Substitutions in a nanobody against a Streptomyces regulator

The target is a winged helix-turn-helix transcriptional regulator from Streptomyces: MIRMDVAQPPWRRIAAALEQRIADGTYASGSRLPGTVPLSVEFGVAPSTVAKAVQDLKRRGLVTASPGWGTFVV

The starting nanobody, numbered sequentially along its chain, is: QVQLQESGGGLVQAGGSLRLSCAASGRLSRILFVGWYRQAPGKERELVATISVQGIATYADSVRGRFTIARDNAKNTVYLQMNSLNPEDTAVYYCNALQLNEETGRLDSYWGQGTQVTVSS

None of these binders has been made or tested, so every structure and binding effect here is a prediction.

Is T58R a neutral change for binding? No, it is predicted to be detrimental. The nanobody's Thr58, in CDR2, rests against Arg60 on a target helix, and the mutant has no reliable docked position. Another positive charge may be unwelcome beside the target's Arg59 and Arg60.

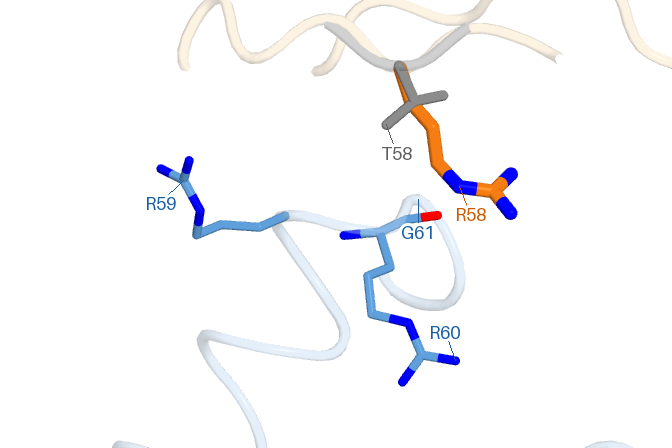
T58R overlaid on the earlier pose near target Arg59 and Arg60, with the old side chain gray, the new one orange and the target's residues blue. Here and below, any dashes link polar atoms that lie close in one sampled model; some don't hold up in repeat predictions, and the text doesn't count them.

Does Q54W favour binding or disfavour it? It strongly disfavours it in the model. Gln54 in CDR2 hydrogen-bonds to the backbone of target Ala65, and with tryptophan no convincing complex forms. The rigid ring may be too bulky for this strand edge.

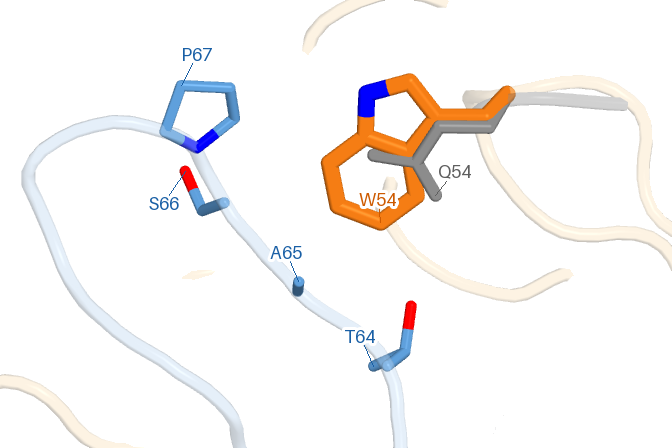
Q54W overlaid on the earlier pose, with target Thr64, Ala65, Ser66 and Pro67.

Is the T58V/L100A/E102D mutant a poorer binder than the starting design? Yes, much poorer by prediction, with an uncertain placement. Besides altering Thr58 next to target Arg60, it shortens two CDR3 residues: Leu100, which lies against target Trp69 and Phe72, and Glu102, which touches Trp69. Uncovering those rings could be costly, but the three effects cannot be separated.

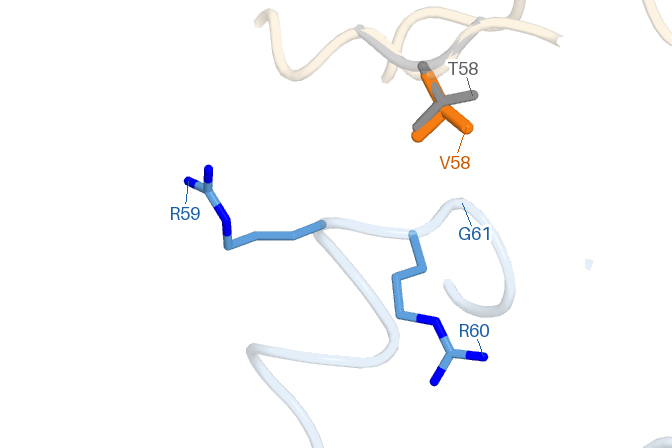
T58V overlaid on the earlier pose, with target Arg59, Arg60 and Gly61.

Is predicted binding better after G105M, or not? Better, yes. Gly105 in CDR3 only grazes the target's Gly30, Arg32 and Phe72, whereas methionine reaches its Trp69. A nonpolar side chain plausibly covers aromatic surface that glycine leaves open. This mutant becomes the current lead.

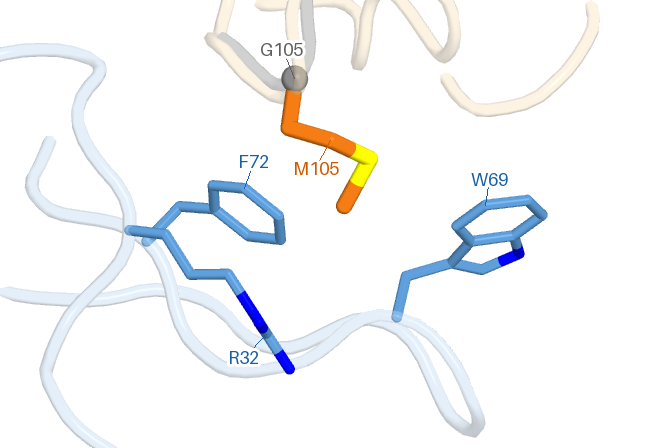
G105M with target Arg32, Trp69 and Phe72.

Should I prioritize L98Y when choosing binders to make? No, expected binding falls sharply. Leu98 in CDR3 meets Val74 at the end of the target chain, a simple nonpolar pairing. The tyrosine mutant docks unreliably, leaving no contacts to explain why.

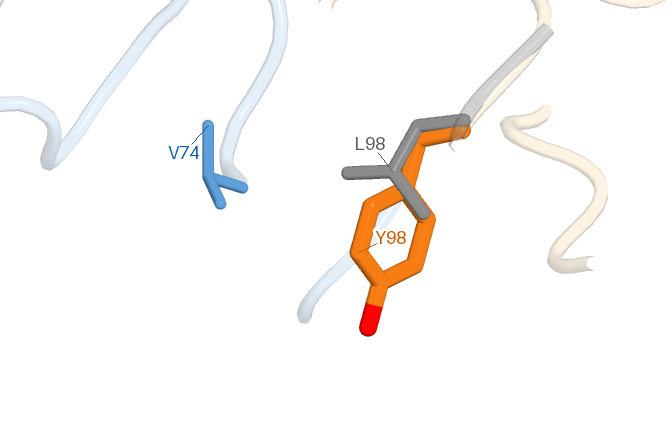
L98Y overlaid on the earlier pose, with target Val74.

What verdict does M105V get? Favourable, as computed binding goes up. Methionine touches only target Trp69, but valine sits against Arg32, Trp69 and Phe72 together. Its compact, branched shape seems to suit the space between them, and the current lead now carries Val105.

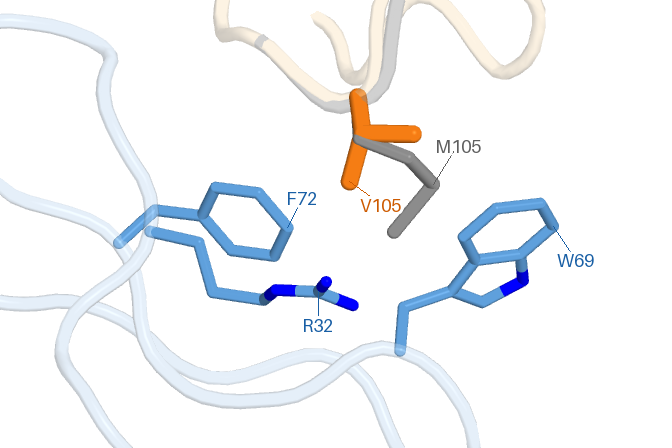
M105V with target Arg32, Trp69 and Phe72.

Is L98W a neutral substitution? No, it is predicted to be very detrimental. Replacing the leucine beside target Val74 with a large ring leaves this mutant without a dependable binding mode, and the cause is unclear.

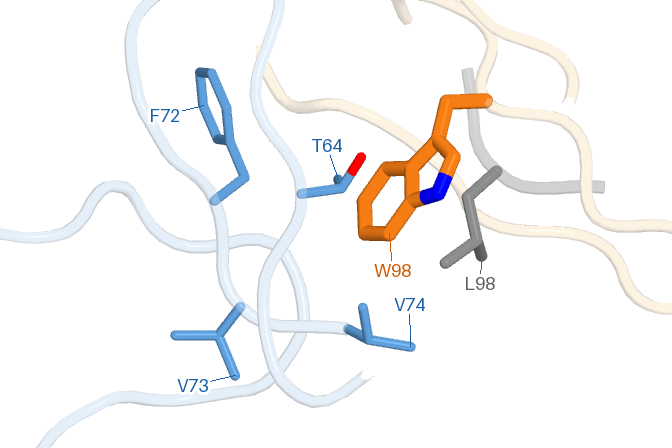
L98W with target Thr64, Phe72, Val73 and Val74.

Does V105D help binding or hurt it? It hurts badly in the model. Aspartate forms a salt bridge with target Arg32 but gives up valine's packing, including that on Trp69 and Phe72. In CDR1, the nanobody's Leu32 shifts its packing from target Thr64 and Ser66 to Trp69, and Phe33 leaves target Gly61. The charge pair apparently cannot repay these losses.

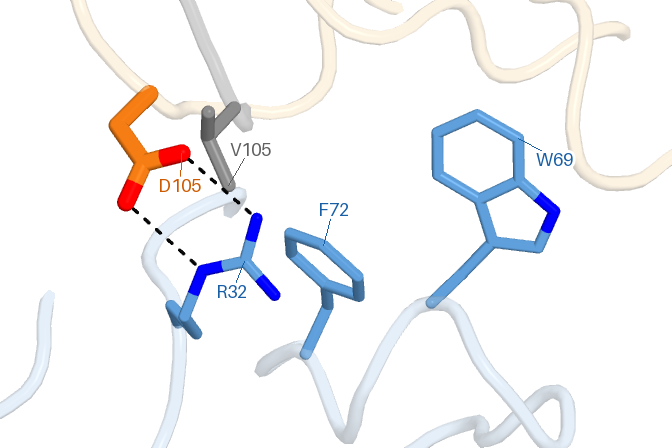
V105D with target Arg32, Trp69 and Phe72.

Is the V105F mutant a poorer binder than the current lead? Yes, the prediction is far poorer. Phenylalanine keeps target Trp69 but loses Arg32 and Phe72. Being hydrophobic is not enough here, and the ring is probably too large to settle where valine does.

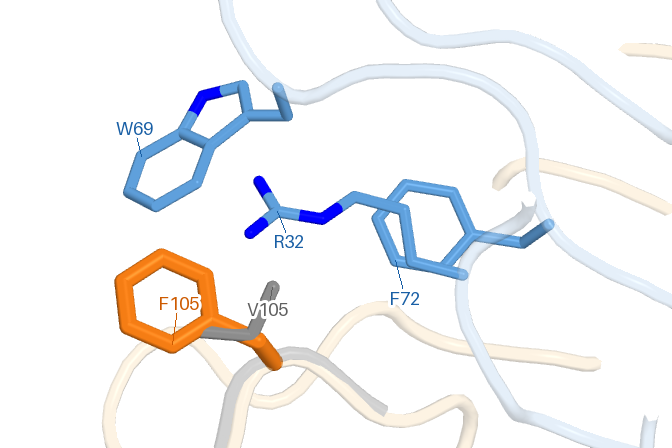
V105F with target Arg32, Trp69 and Phe72.

Is binding better after L32S/Q54R/T58R? No, it is predicted to be much worse. The nanobody's Ser32 hydrogen-bonds to target Ser66, replacing leucine's packing on Thr64 and Ser66 and its backbone bond to Thr64. Arg54 loses the bond to target Ala65 and finds no stable partner, while Arg58 only brushes target Arg59 and Arg60. Phe33 and Ile56 also lose hold of target Gly61 and Arg59, respectively. Added positive charge may contribute, though no single substitution can be blamed.

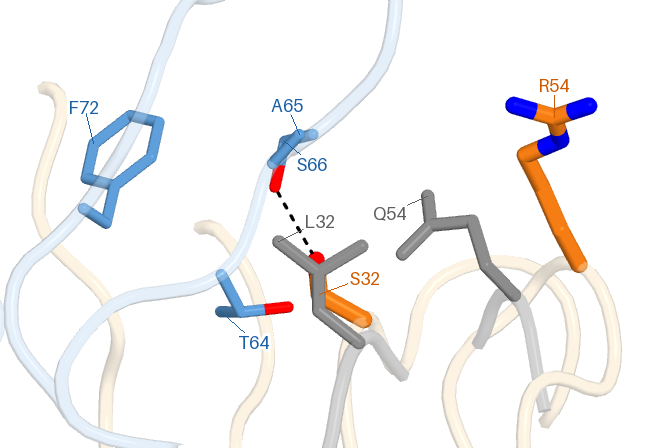
L32S and Q54R with target Thr64, Ala65, Ser66 and Phe72.

Should L100D be a priority? No, modelled binding drops steeply, and the mutant has no trustworthy position on the target. Leucine covers the target's Trp69 and Phe72, where a short, charged aspartate would likely shed water for little in return.

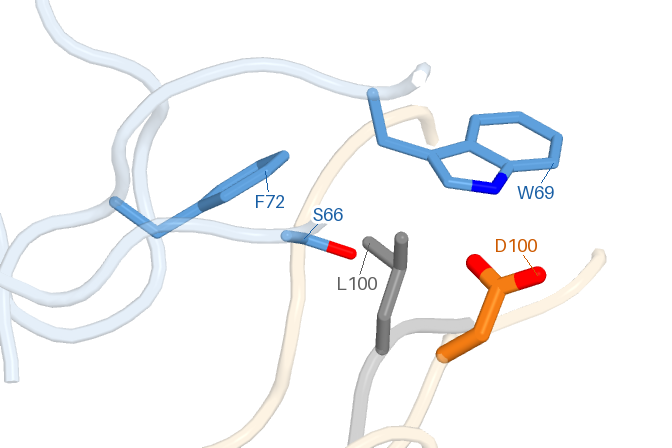
L100D with target Ser66, Trp69 and Phe72.

What is the verdict on V53I/L100P/E102L? Very unfavourable, with predicted binding down and the docking uncertain. Val53 in CDR2 hardly reaches target Ala65, while Leu100 and Glu102 both lean on target Trp69. Proline could distort CDR3, but this mutant does not isolate its effect.

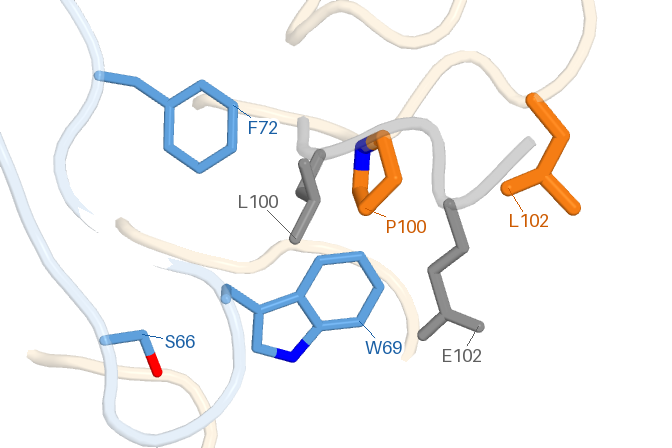
L100P and E102L with target Ser66, Trp69 and Phe72.

Is L98I neutral for binding? No, the model finds it highly detrimental, with no settled complex. Isoleucine matches leucine in size and should be able to meet target Val74. Branching nearer the backbone might matter, but the contacts offer no explanation.

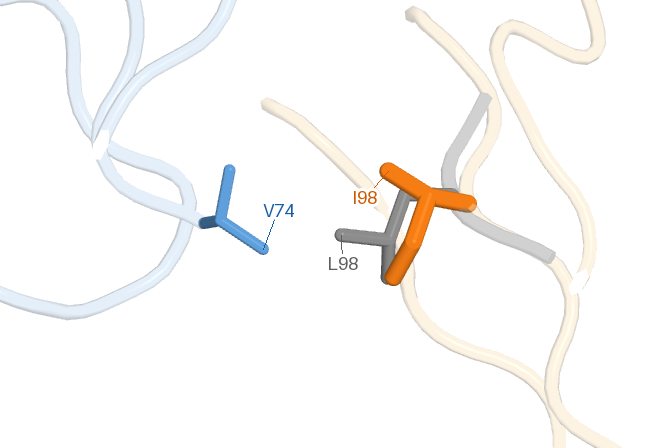
L98I with target Val74.

Does L32V/L98W/L100M favour binding or disfavour it? It favours it, by prediction, and becomes the current lead. Trp98 keeps target Val74 and extends to the loop residues Ser29 and Gly30, while Met100 retains Trp69 and Phe72. The nanobody's Val32 still touches target Ser66 but loses both the packing and the backbone bond at Thr64. Gln54's bond to target Ala65 and Leu107's packing on target Gly30 also go.

L98W fares badly alone, so its effect depends on one or both of its partners. Perhaps the smaller valine or more flexible methionine lets the nanobody settle with room for the ring.

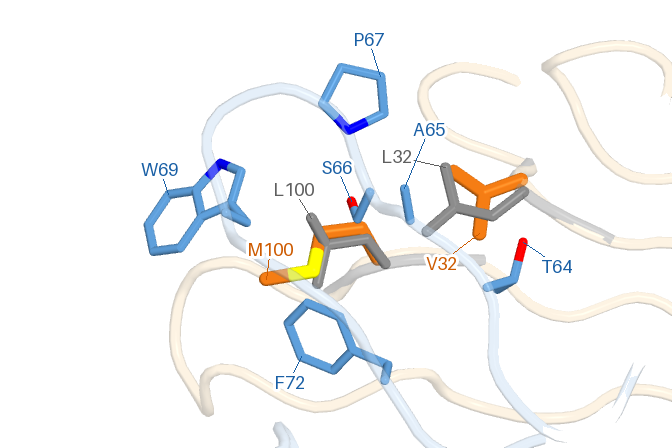
L32V and L100M with target Thr64, Ala65, Ser66, Pro67, Trp69 and Phe72.

Is the R106W mutant a poorer binder than the current lead? Yes, it is expected to be far poorer. Arg106 in CDR3 hydrogen-bonds to the backbone of target Ser29 and lies against Gly30. Tryptophan probably cannot reproduce that flexible, polar reach, and the mutant docks without confidence.

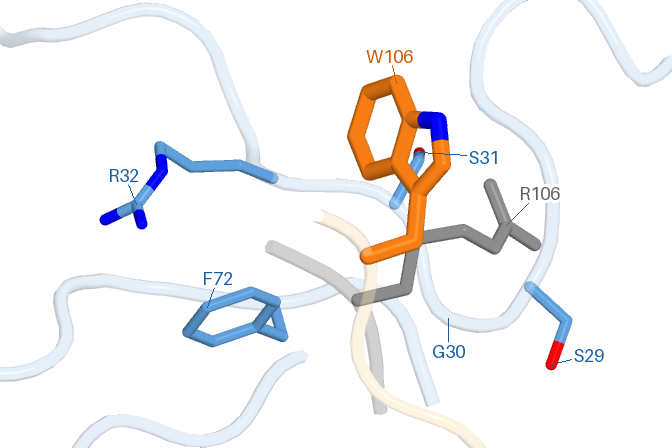
R106W with target Ser29, Gly30, Ser31, Arg32 and Phe72.

Is binding better after F33M, or not? It is worse in the model. The nanobody's Phe33 spans target Gly61, Thr64 and Val74, and methionine keeps only the latter two. A flat ring seems better able to cover the backbone that glycine leaves exposed.

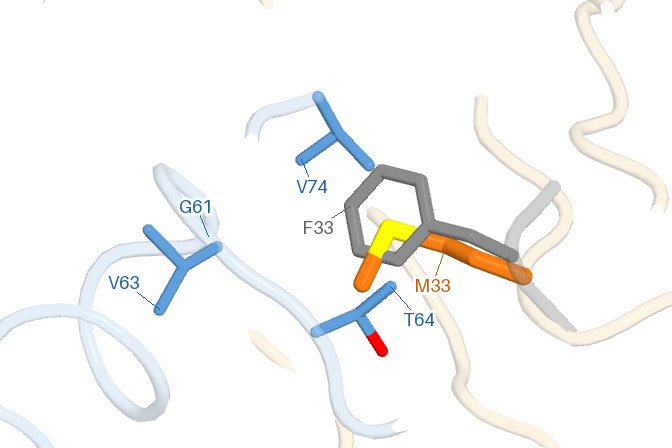
F33M with target Gly61, Val63, Thr64 and Val74.

Should I prioritize F33L/I56P/L107R? No, predicted binding falls a long way, and no clear pose emerges. The mutant removes the ring over target Gly61, Thr64 and Val74, and puts proline where Ile56 skims target Lys58 and Arg59. It also adds charge at Leu107, which lies against target Phe72 and shares a backbone hydrogen bond with Gly30. Any of these could contribute.

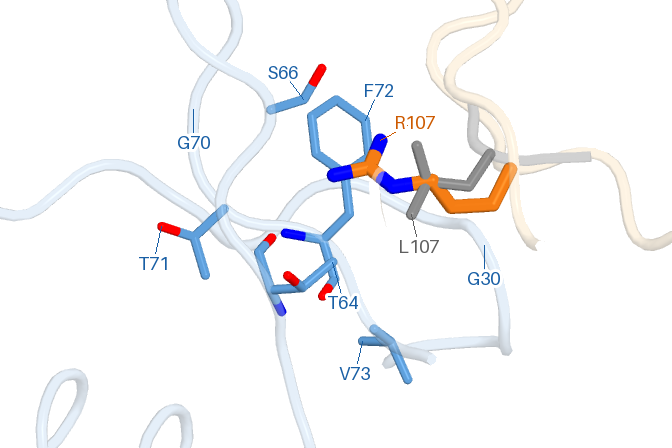
L107R overlaid on the earlier pose, with target residues including Gly30, Thr64, Ser66 and Phe72.

The best design overall carries L32V/L98W/L100M/G105V. It has a confidently modelled interface and is predicted to bind far better than the start. Its sequence is: QVQLQESGGGLVQAGGSLRLSCAASGRLSRIVFVGWYRQAPGKERELVATISVQGIATYADSVRGRFTIARDNAKNTVYLQMNSLNPEDTAVYYCNAWQMNEETVRLDSYWGQGTQVTVSS

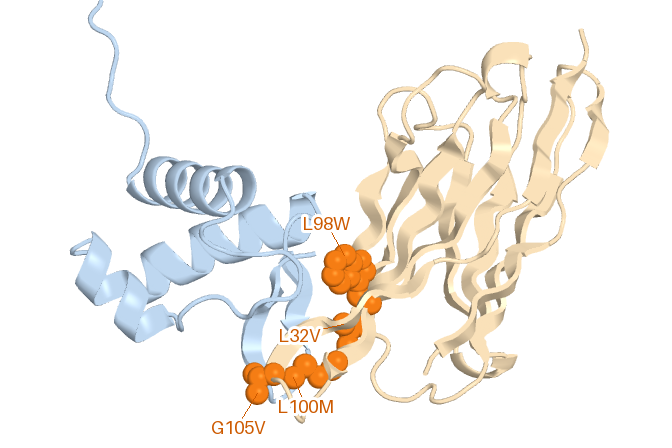
The final complex, with the target pale blue, the nanobody pale orange and the side chains changed from the start as orange spheres.

The predictions favour a binder that covers the target's Trp69 and Phe72 with nonpolar side chains of moderate size: valine at 105, methionine or leucine at 100, and leucine at 107. Glu102 borders this patch and hydrogen-bonds to Trp69 in the final design. The target's Ser29–Gly30 loop takes hydrogen bonds from Arg106 and the backbone of Leu107. It also accepts Trp98, which bridges to target Val74, though that residue succeeds only in the mutant with Val32 and Met100. Elsewhere, the models favour keeping the nanobody's Phe33 across target Gly61, Thr64 and Val74, and its small Thr58 beside target Arg60.

They argue against aspartate at nanobody positions 100 or 105, even when it gains a salt bridge, against large rings at 54, 105 or 106, and against arginine at 58. Position 98 tolerates none of the substitutions tried alone, so it is best designed together with positions 32 and 100.